# Side-chain swaps in a minibinder against a bacterial MmcQ-like protein

Target, an MmcQ-like protein: MDVDAARQYLLGKPEAIEDYPFGPDVAVMKVRGKMFATLSLSDGEGRMNLKCDPDQALALRDIFPAVIPGYHMNKKHWNTVLLDGSIPEGELSRMIDHSYALVVRSLPKAIREGMALRHGPDILTP

Starting binder, 76 residues: GPLTEQEKKDIILRFVLKKYVKKDMGPLKVSNEGLDEFADKIVNNFTLEELEMLLEDPVAREAFTKTASKMIRAMQ

Predicted structure:
Amino acid sequence: MDVDAARQYLLGKPEAIEDYPFGPDVAVMKVRGKMFATLSLSDGEGRMNLKCDPDQALALRDIFPAVIPGYHMNKKHWNTVLLDGSIPEGELSRMIDHSYALVVRSLPKAIREGMALRHGPDILTP
Amino acid sequence: GPLTEQEKKDIILRFVLKKYVKKDMGPLKVSNEGLDEFADKIVNNFTLEELEMLLEDPVAREAFTKTASKMIRAMQ
Repeated sequence: MDVDAARQYLLGKPEAIEDYPFGPDVAVMKVRGKMFATLSLSDGEGRMNLKCDPDQALALRDIFPAVIPGYHMNKKHWNTVLLDGSIPEGELSRMIDHSYALVVRSLPKAIREGMALRHGPDILTP
Repeated sequence: GPLTEQEKKDIILRFVLKKYVKKDMGPLKVSNEGLDEFADKIVNNFTLEELEMLLEDPVAREAFTKTASKMIRAMQ
């Protein structure tokens, strides 16, 4: 999955929007105002930041060399995921889905329940 | 008591401006007072989570630093 494919997959998540709070070099993907991913190029290589449960974040970093620690974000864990071709597309999709679901689950109850009604309950499940 | 979300945003943004943006521009090209004025103008364009990312992710921080430096130069 290259940068263009990753961008398409991220924006395909229900109610996802693309924002540029830091300027043009970093896309911030949001759902209902909450960030669920970033997408950028570094030295011509695509990279993402994705939220992950702490235990899963450690496991993914042990399994995939292209999954490295995002910086420390107190009780919120982010991995940096390099789009260098080493991670299978299915695994990248699952990592994106996991990050998205974590963020949707953090939304106010009425909002996340309305989203699940419109888009199906799978948006809440990684 | 504990810091409010707004107080955390103010502290983080001023720290990033003084540590990274002032260094990028050159420390004699902009005063701390000028950076505080700029912070006041832009702080509410960011969520706390976005500002926290500037502390942790050097790619996001570099993107912000280049953009902020350009904006401050244009205002001078």

The target site is a patch of strands, including Lys30, Met35, Thr38, Arg47, Asn49, Tyr71, Met73 and Lys76, beside a loop bearing Pro21 and Phe22. The binder covers it with helices 3 and 4 and adjoining loops. All structures and outcomes here are model predictions, untested by experiment. Each mutant is built on the running best and compared with it, and every swap is in the binder.

## The interhelical loop, helix 3 and outlying positions

Changing aspartate 57 to isoleucine is predicted to destabilize the complex greatly. From the loop between helices 3 and 4, Asp57 forms a salt bridge with target Arg47 and a hydrogen bond to target Asn49. Isoleucine can make neither and settles against target Val26, Thr38 and Tyr71 as the pose shifts, suggesting that the polar pairing holds the binder in register.

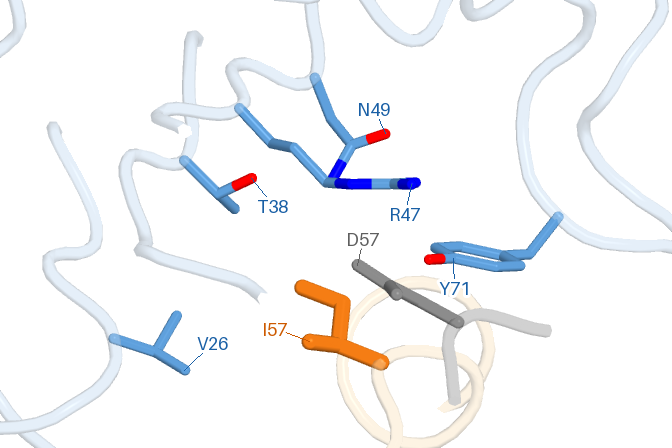
Aspartate 57 to isoleucine near target Arg47, Asn49 and Tyr71, with the old side chain gray, the new one orange and target residues blue. Dashes in these pictures mark polar contacts in a single prediction; the text follows the consensus of the predictions, so the two can differ.

With leucine 54 to phenylalanine and leucine 55 to phenylalanine, computed binding goes down. Both lie in helix 3, where position 54 still meets target Phe22 and position 55 has no lasting contact. Binder Ala60 loses Phe22 and binder Phe64 loses its backbone hydrogen bond to it, perhaps because the added bulk disturbs the fit.

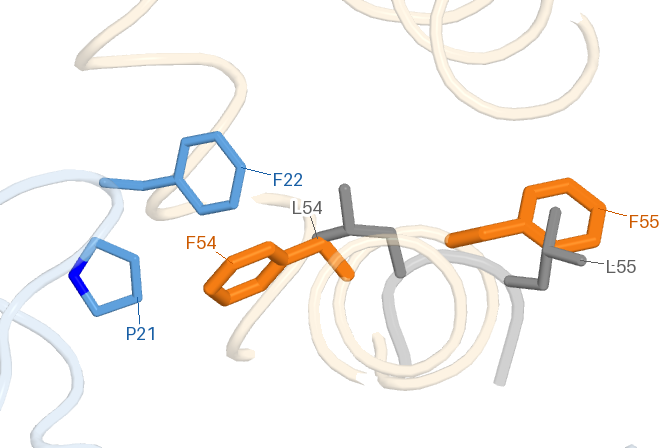
Leucines 54 and 55 to phenylalanine, with target Pro21 and Phe22.

A mutant combining lysine 8 to arginine, arginine 14 to lysine and isoleucine 72 to leucine ranks better and becomes the running best. These conservative swaps in helices 1 and 4 make no persistent target contact before or after, so the contacts do not explain the gain.

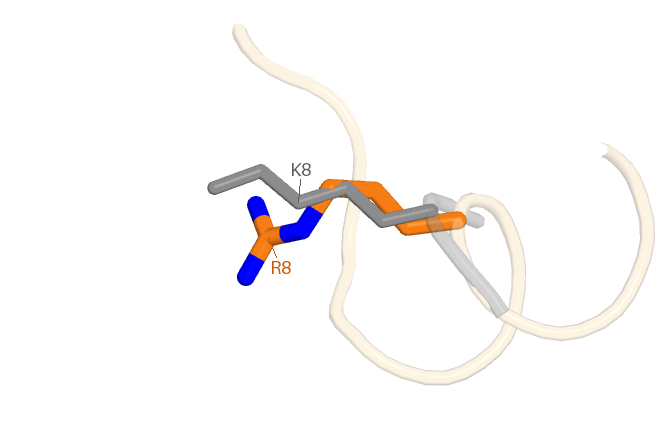
Lysine 8 to arginine, with no target residue near enough to draw.

Swapping leucine 54 to lysine makes predicted affinity much lower. Leucine rests against target Phe22, whereas the lysine mutant adopts another pose in which the new side chain only grazes target Leu117 and Arg118. A charge is probably a poor substitute for nonpolar packing here.

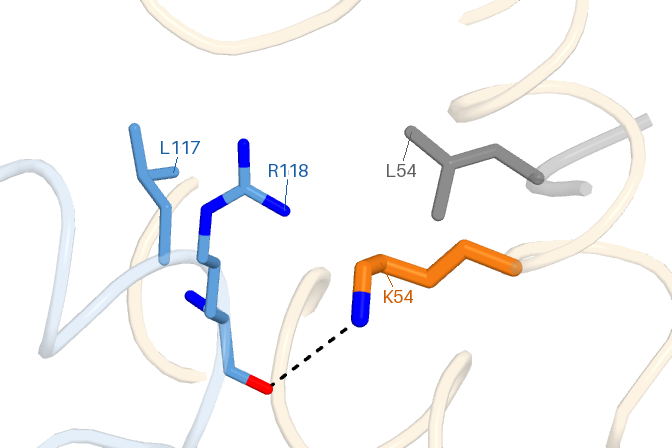
Leucine 54 to lysine near target Leu117 and Arg118, with the old binder laid onto the new pose.

## Acidic residues facing the target strands

Glutamate 50 to valine, glutamate 56 to phenylalanine and phenylalanine 64 to methionine together rank far worse. In the running best, Glu50 lies along target Pro21 and Phe22 and pairs with target Lys30, despite the like charge of target Asp19 nearby. Binder Glu56 meets target Tyr71, and binder Phe64 meets target Phe22. The mutant cannot be placed reliably, and no single swap can be blamed.

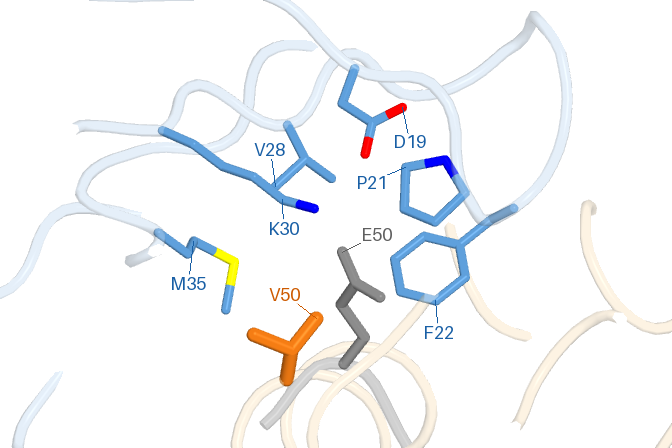
Glutamate 50 to valine laid onto the earlier pose, near target Asp19, Phe22 and Lys30.

Predicted binding is also sharply reduced by glutamate 50 to methionine with aspartate 57 to leucine. The pair removes the carboxylates that engage target Lys30 and Arg47, which may be why no dependable pose emerges.

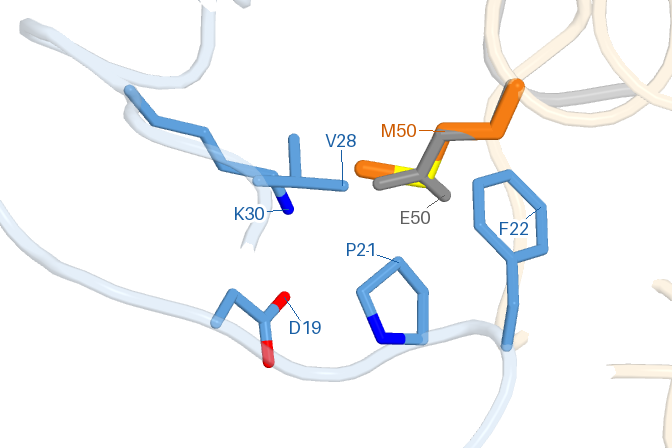
Glutamate 50 to methionine, with target Asp19, Phe22 and Lys30.

For glutamate 49 to isoleucine, glutamate 50 to tryptophan and aspartate 57 to glutamate, computed binding falls steeply. Binder Glu49 had lain against target Met35 and formed a salt bridge with target Lys76. The mutant gives up the acids facing Lys76 and Lys30 and lengthens the one facing Arg47, and its placement is uncertain.

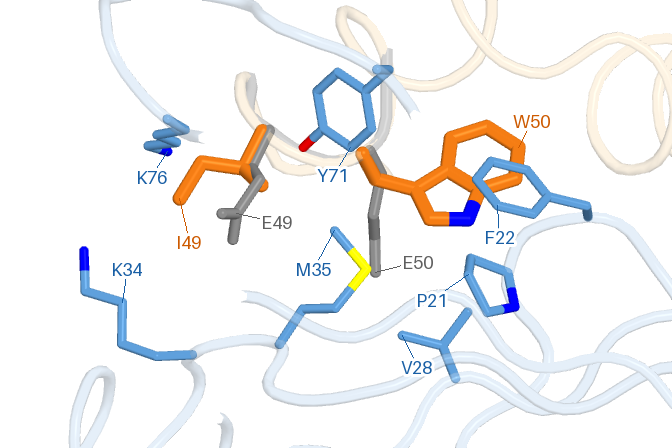
Glutamate 49 to isoleucine and glutamate 50 to tryptophan laid onto the earlier pose, near target Phe22, Met35 and Lys76.

## Around target Phe22

Phenylalanine 46 to leucine is predicted to stabilize the complex and is carried forward. Either side chain at this loop position touches target Pro21 and Phe22, and binder Glu52 loses a hydrogen bond to target Asn74. The smaller residue may sit more comfortably, though the contacts show no clear cause.

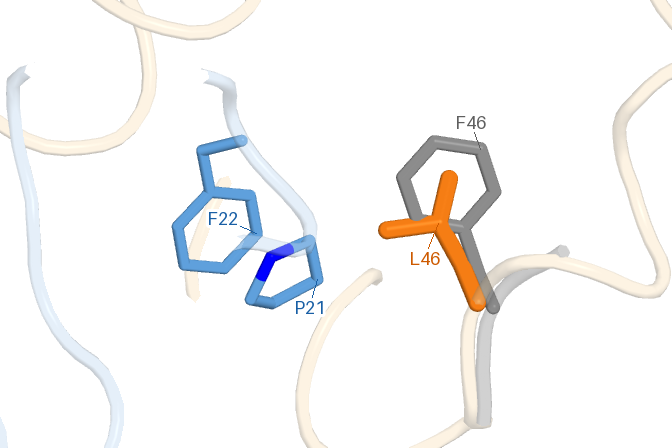
Phenylalanine 46 to leucine beside target Pro21 and Phe22.

Predicted affinity is higher with alanine 60 to leucine and alanine 74 to glutamate, and both join the running best. In helix 4, Ala60 reaches only target Phe22, while Leu60 extends to target Val26 and Thr38 as well. Binder Met53 trades Phe22 for target Trp78, and position 74 stays clear of the interface. Fuller packing at 60 is a plausible cause, but the swaps are not tested separately.

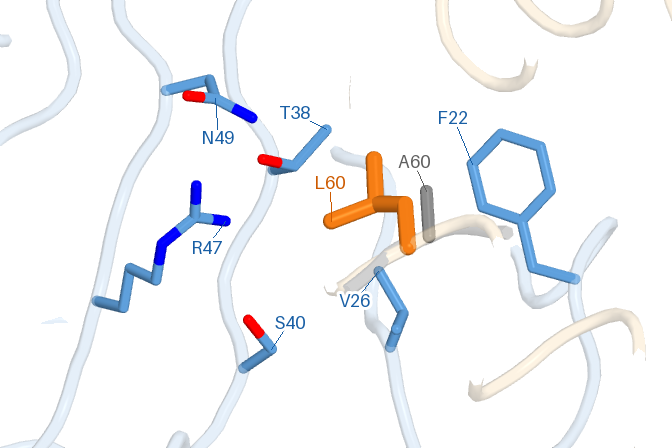
Alanine 60 to leucine among target Phe22, Val26 and Thr38.

## Helices 3 and 4 across the site

Combining glutamate 50 to proline, proline 58 to leucine and phenylalanine 64 to leucine greatly lowers predicted affinity. Binder Pro58 only brushed target Tyr71, but the other swaps remove the partner of target Lys30 and a ring against target Phe22. Proline may also distort helix 3, and the pose is unresolved.

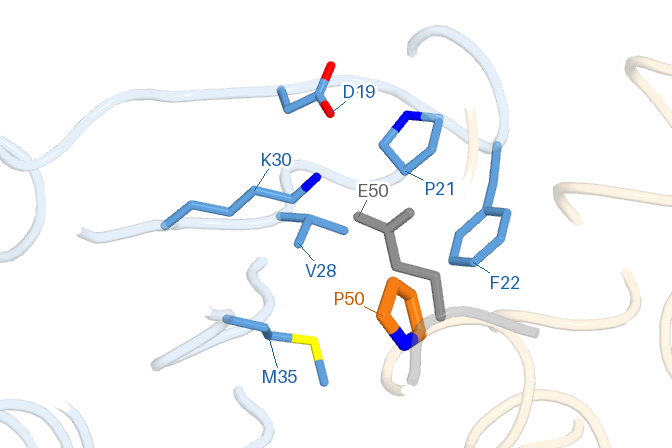
Glutamate 50 to proline near target Pro21, Phe22 and Lys30.

The mutant with methionine 53 to lysine, glutamate 56 to isoleucine and proline 58 to phenylalanine ranks much worse. Met53 had nestled against target Met35 and Trp78, a setting likely to disfavor a charge, and positions 56 and 58 had faced target Tyr71. Without a trustworthy pose, the new contacts are unknown.

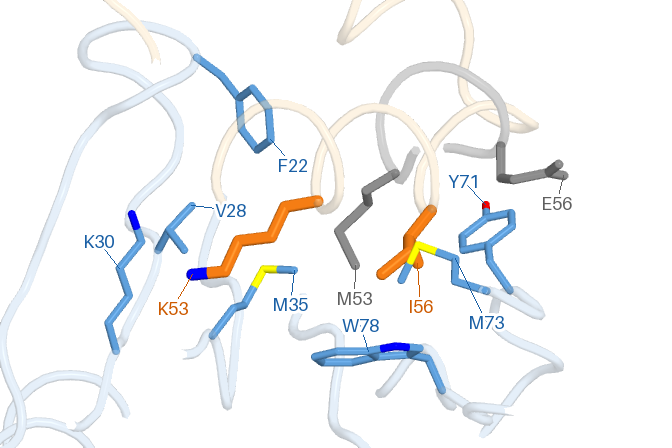
Methionine 53 to lysine and glutamate 56 to isoleucine laid onto the earlier pose, near target Met35, Tyr71 and Trp78.

Valine 59 to serine reduces predicted binding. Valine, early in helix 4, lies against target Ser42 and Arg47, whereas serine scarcely reaches Arg47. Binder Asp57 also loses target Tyr71 and binder Leu60 loses target Thr38, so valine's bulk may support its neighbors.

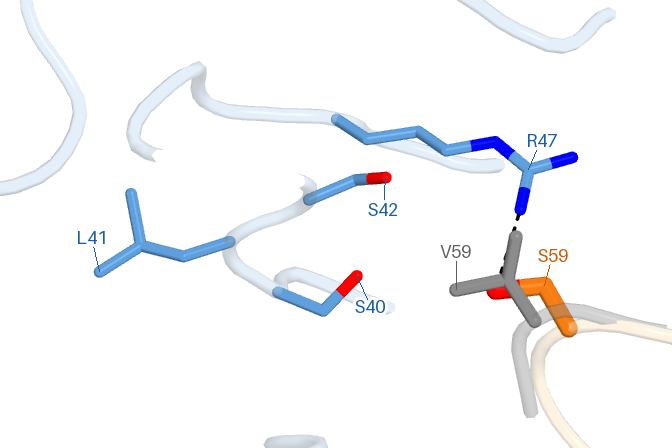
Valine 59 to serine beside target Ser42 and Arg47.

Reverting leucine 46 to phenylalanine sends computed binding down, in agreement with the forward swap. The ring still meets target Pro21 and Phe22. Binder Met53 gains target Asn49 while binder Leu60 loses target Thr38, hinting that the larger residue changes how the helices sit.

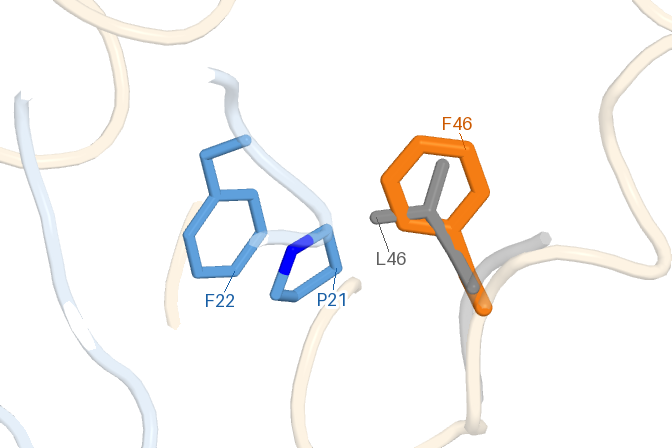
Leucine 46 to phenylalanine, with target Pro21 and Phe22.

## Charged and nonpolar contacts along helix 3 and its flanks

Glutamate 49 to tyrosine with glutamate 52 to phenylalanine is predicted to destabilize the complex strongly. The rings keep the contacts with target Met35 and Met73, respectively, but the salt bridge to target Lys76 disappears, as does that between binder Asp57 and target Arg47. Binder Met53 leaves target Trp78 for Phe22 and His72. The rearranged packing apparently cannot offset the lost charge pairs.

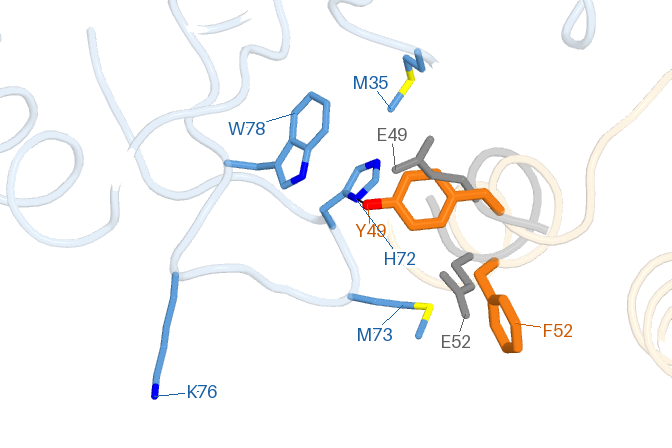
Glutamate 49 to tyrosine and glutamate 52 to phenylalanine near target Met35, Met73 and Lys76.

Predicted affinity is far lower for leucine 46 to phenylalanine, glutamate 50 to leucine and phenylalanine 64 to tryptophan. Positions 46 and 64 keep their partners. Leu50 adds packing against target Val28 and Met35 and escapes the repulsion from target Asp19, but forfeits the bridge to target Lys30. That bridge may be worth more, although Phe46 is already unfavorable alone.

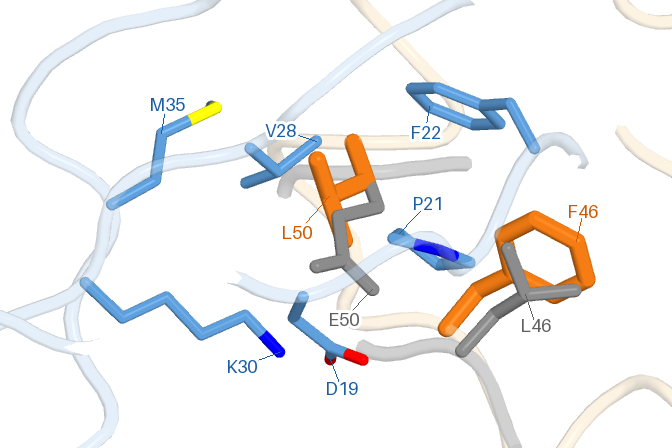
Leucine 46 to phenylalanine and glutamate 50 to leucine near target Phe22, Val28 and Lys30.

Leucine 54 to valine, glutamate 56 to glutamine and aspartate 57 to asparagine together rank far worse. Val54 still touches target Phe22, and Gln56 meets target Tyr71 and Met73. Neutral Asn57, however, loses the salt bridge to target Arg47 and only skims target Asn49 and Thr80, suggesting that shape cannot stand in for charge.

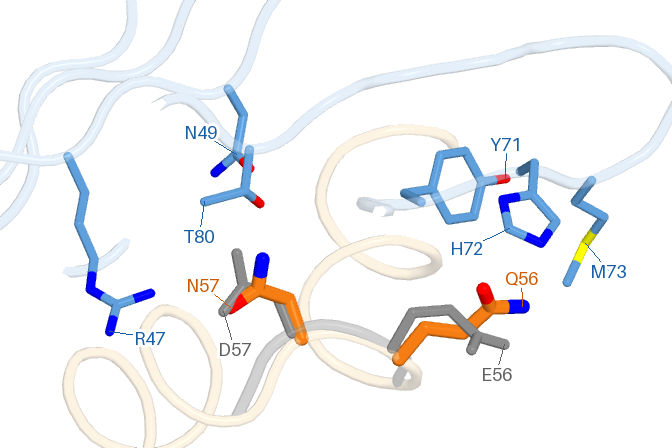
Glutamate 56 to glutamine and aspartate 57 to asparagine near target Arg47, Asn49 and Tyr71.

When leucine 46 to phenylalanine accompanies valine 59 to alanine, computed binding drops markedly. Phe46 keeps target Pro21 and Phe22, while Ala59 retains target Arg47 but loses target Ser42. The drop exceeds that for Phe46 alone and, like the serine result, points to a need for bulk at 59.

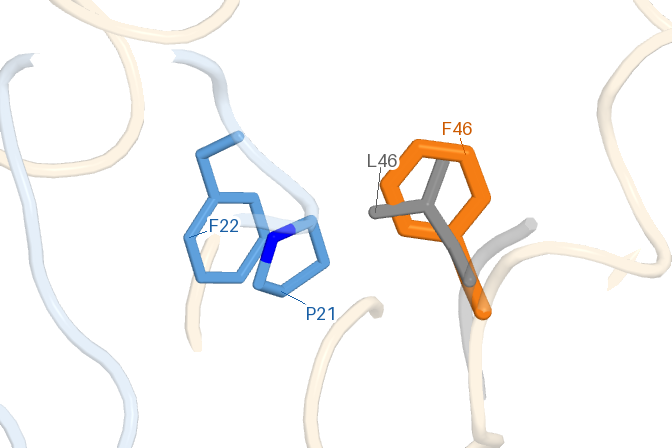
Leucine 46 to phenylalanine against target Pro21 and Phe22.

Pairing glutamate 49 to lysine with leucine 54 to isoleucine leaves predicted binding greatly reduced. Contacts with target Met35 and Phe22 persist, but the charge reversal removes the bridge to target Lys76 and may repel it. Binder Met53 and Leu60 also lose target Trp78 and Thr38, respectively.

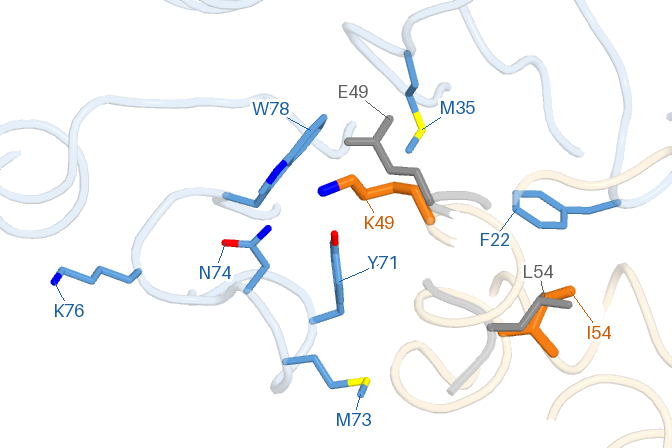
Glutamate 49 to lysine and leucine 54 to isoleucine near target Phe22, Met35 and Lys76.

Glutamate 52 to arginine, glutamate 56 to phenylalanine and aspartate 57 to asparagine are predicted to destabilize the complex substantially. Arg52 adds target Tyr71 to its contact with target Met73, and Phe56 stays on Tyr71. Asn57 keeps the hydrogen bond to target Asn49 but not the bridge to target Arg47, a likely cost. Binder Thr67 also loses its hydrogen bond to the backbone of target Phe22.

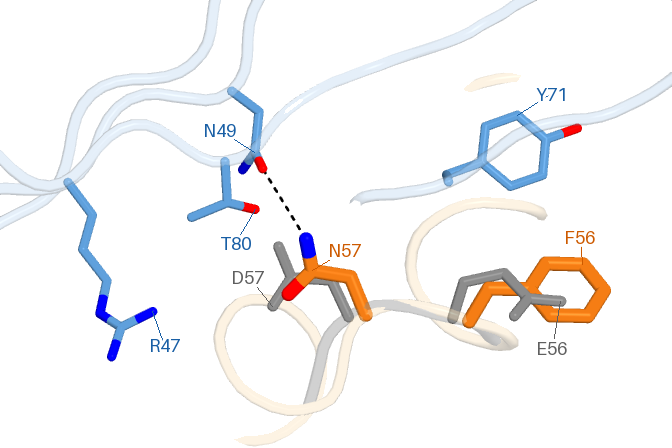
Glutamate 56 to phenylalanine and aspartate 57 to asparagine near target Arg47, Asn49 and Tyr71.

## The resulting interface

The best design overall carries Arg8, Lys14, Leu46, Leu60, Leu72 and Glu74. It ranks far better than the start, and its interface is predicted with confidence.

Final binder: GPLTEQERKDIILKFVLKKYVKKDMGPLKVSNEGLDEFADKIVNNLTLEELEMLLEDPVLREAFTKTASKMLREMQ

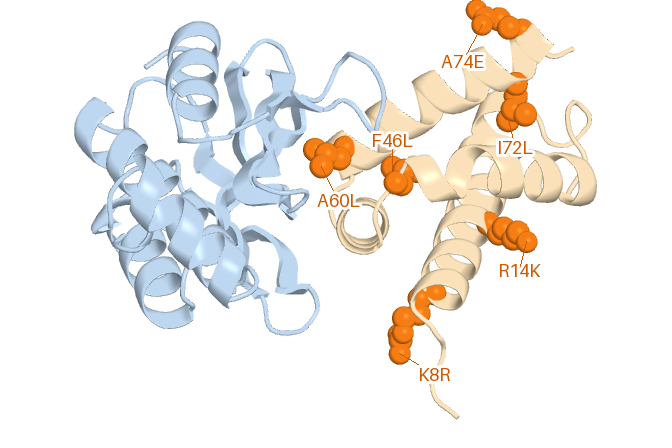
The whole final complex, with the target pale blue, the binder pale orange and side chains that differ from the start as orange spheres.

The predictions favor a nonpolar cluster around target Phe22, formed by binder Leu46, Leu54, Leu60 and Phe64, with binder Thr67 hydrogen bonding to the target backbone. Leucine is preferred to phenylalanine at 46, and Leu60 usefully reaches target Val26 and Thr38, though its own share of the gain is uncertain. Alongside, binder Met53 covers target Met35 and Trp78, and binder Val59 covers target Ser42 and Arg47.

They also favor acids at binder positions 49, 50 and 57, facing target Lys76, Lys30 and Arg47. Only Asp57 is tested alone, so the case for Glu49 and Glu50, like that for Glu52 and Glu56 against target Met73 and Tyr71, rests on combined swaps. On this evidence, a design should avoid trading those salt bridges for nonpolar packing, placing lysine at 54, or shrinking the side chain at 59.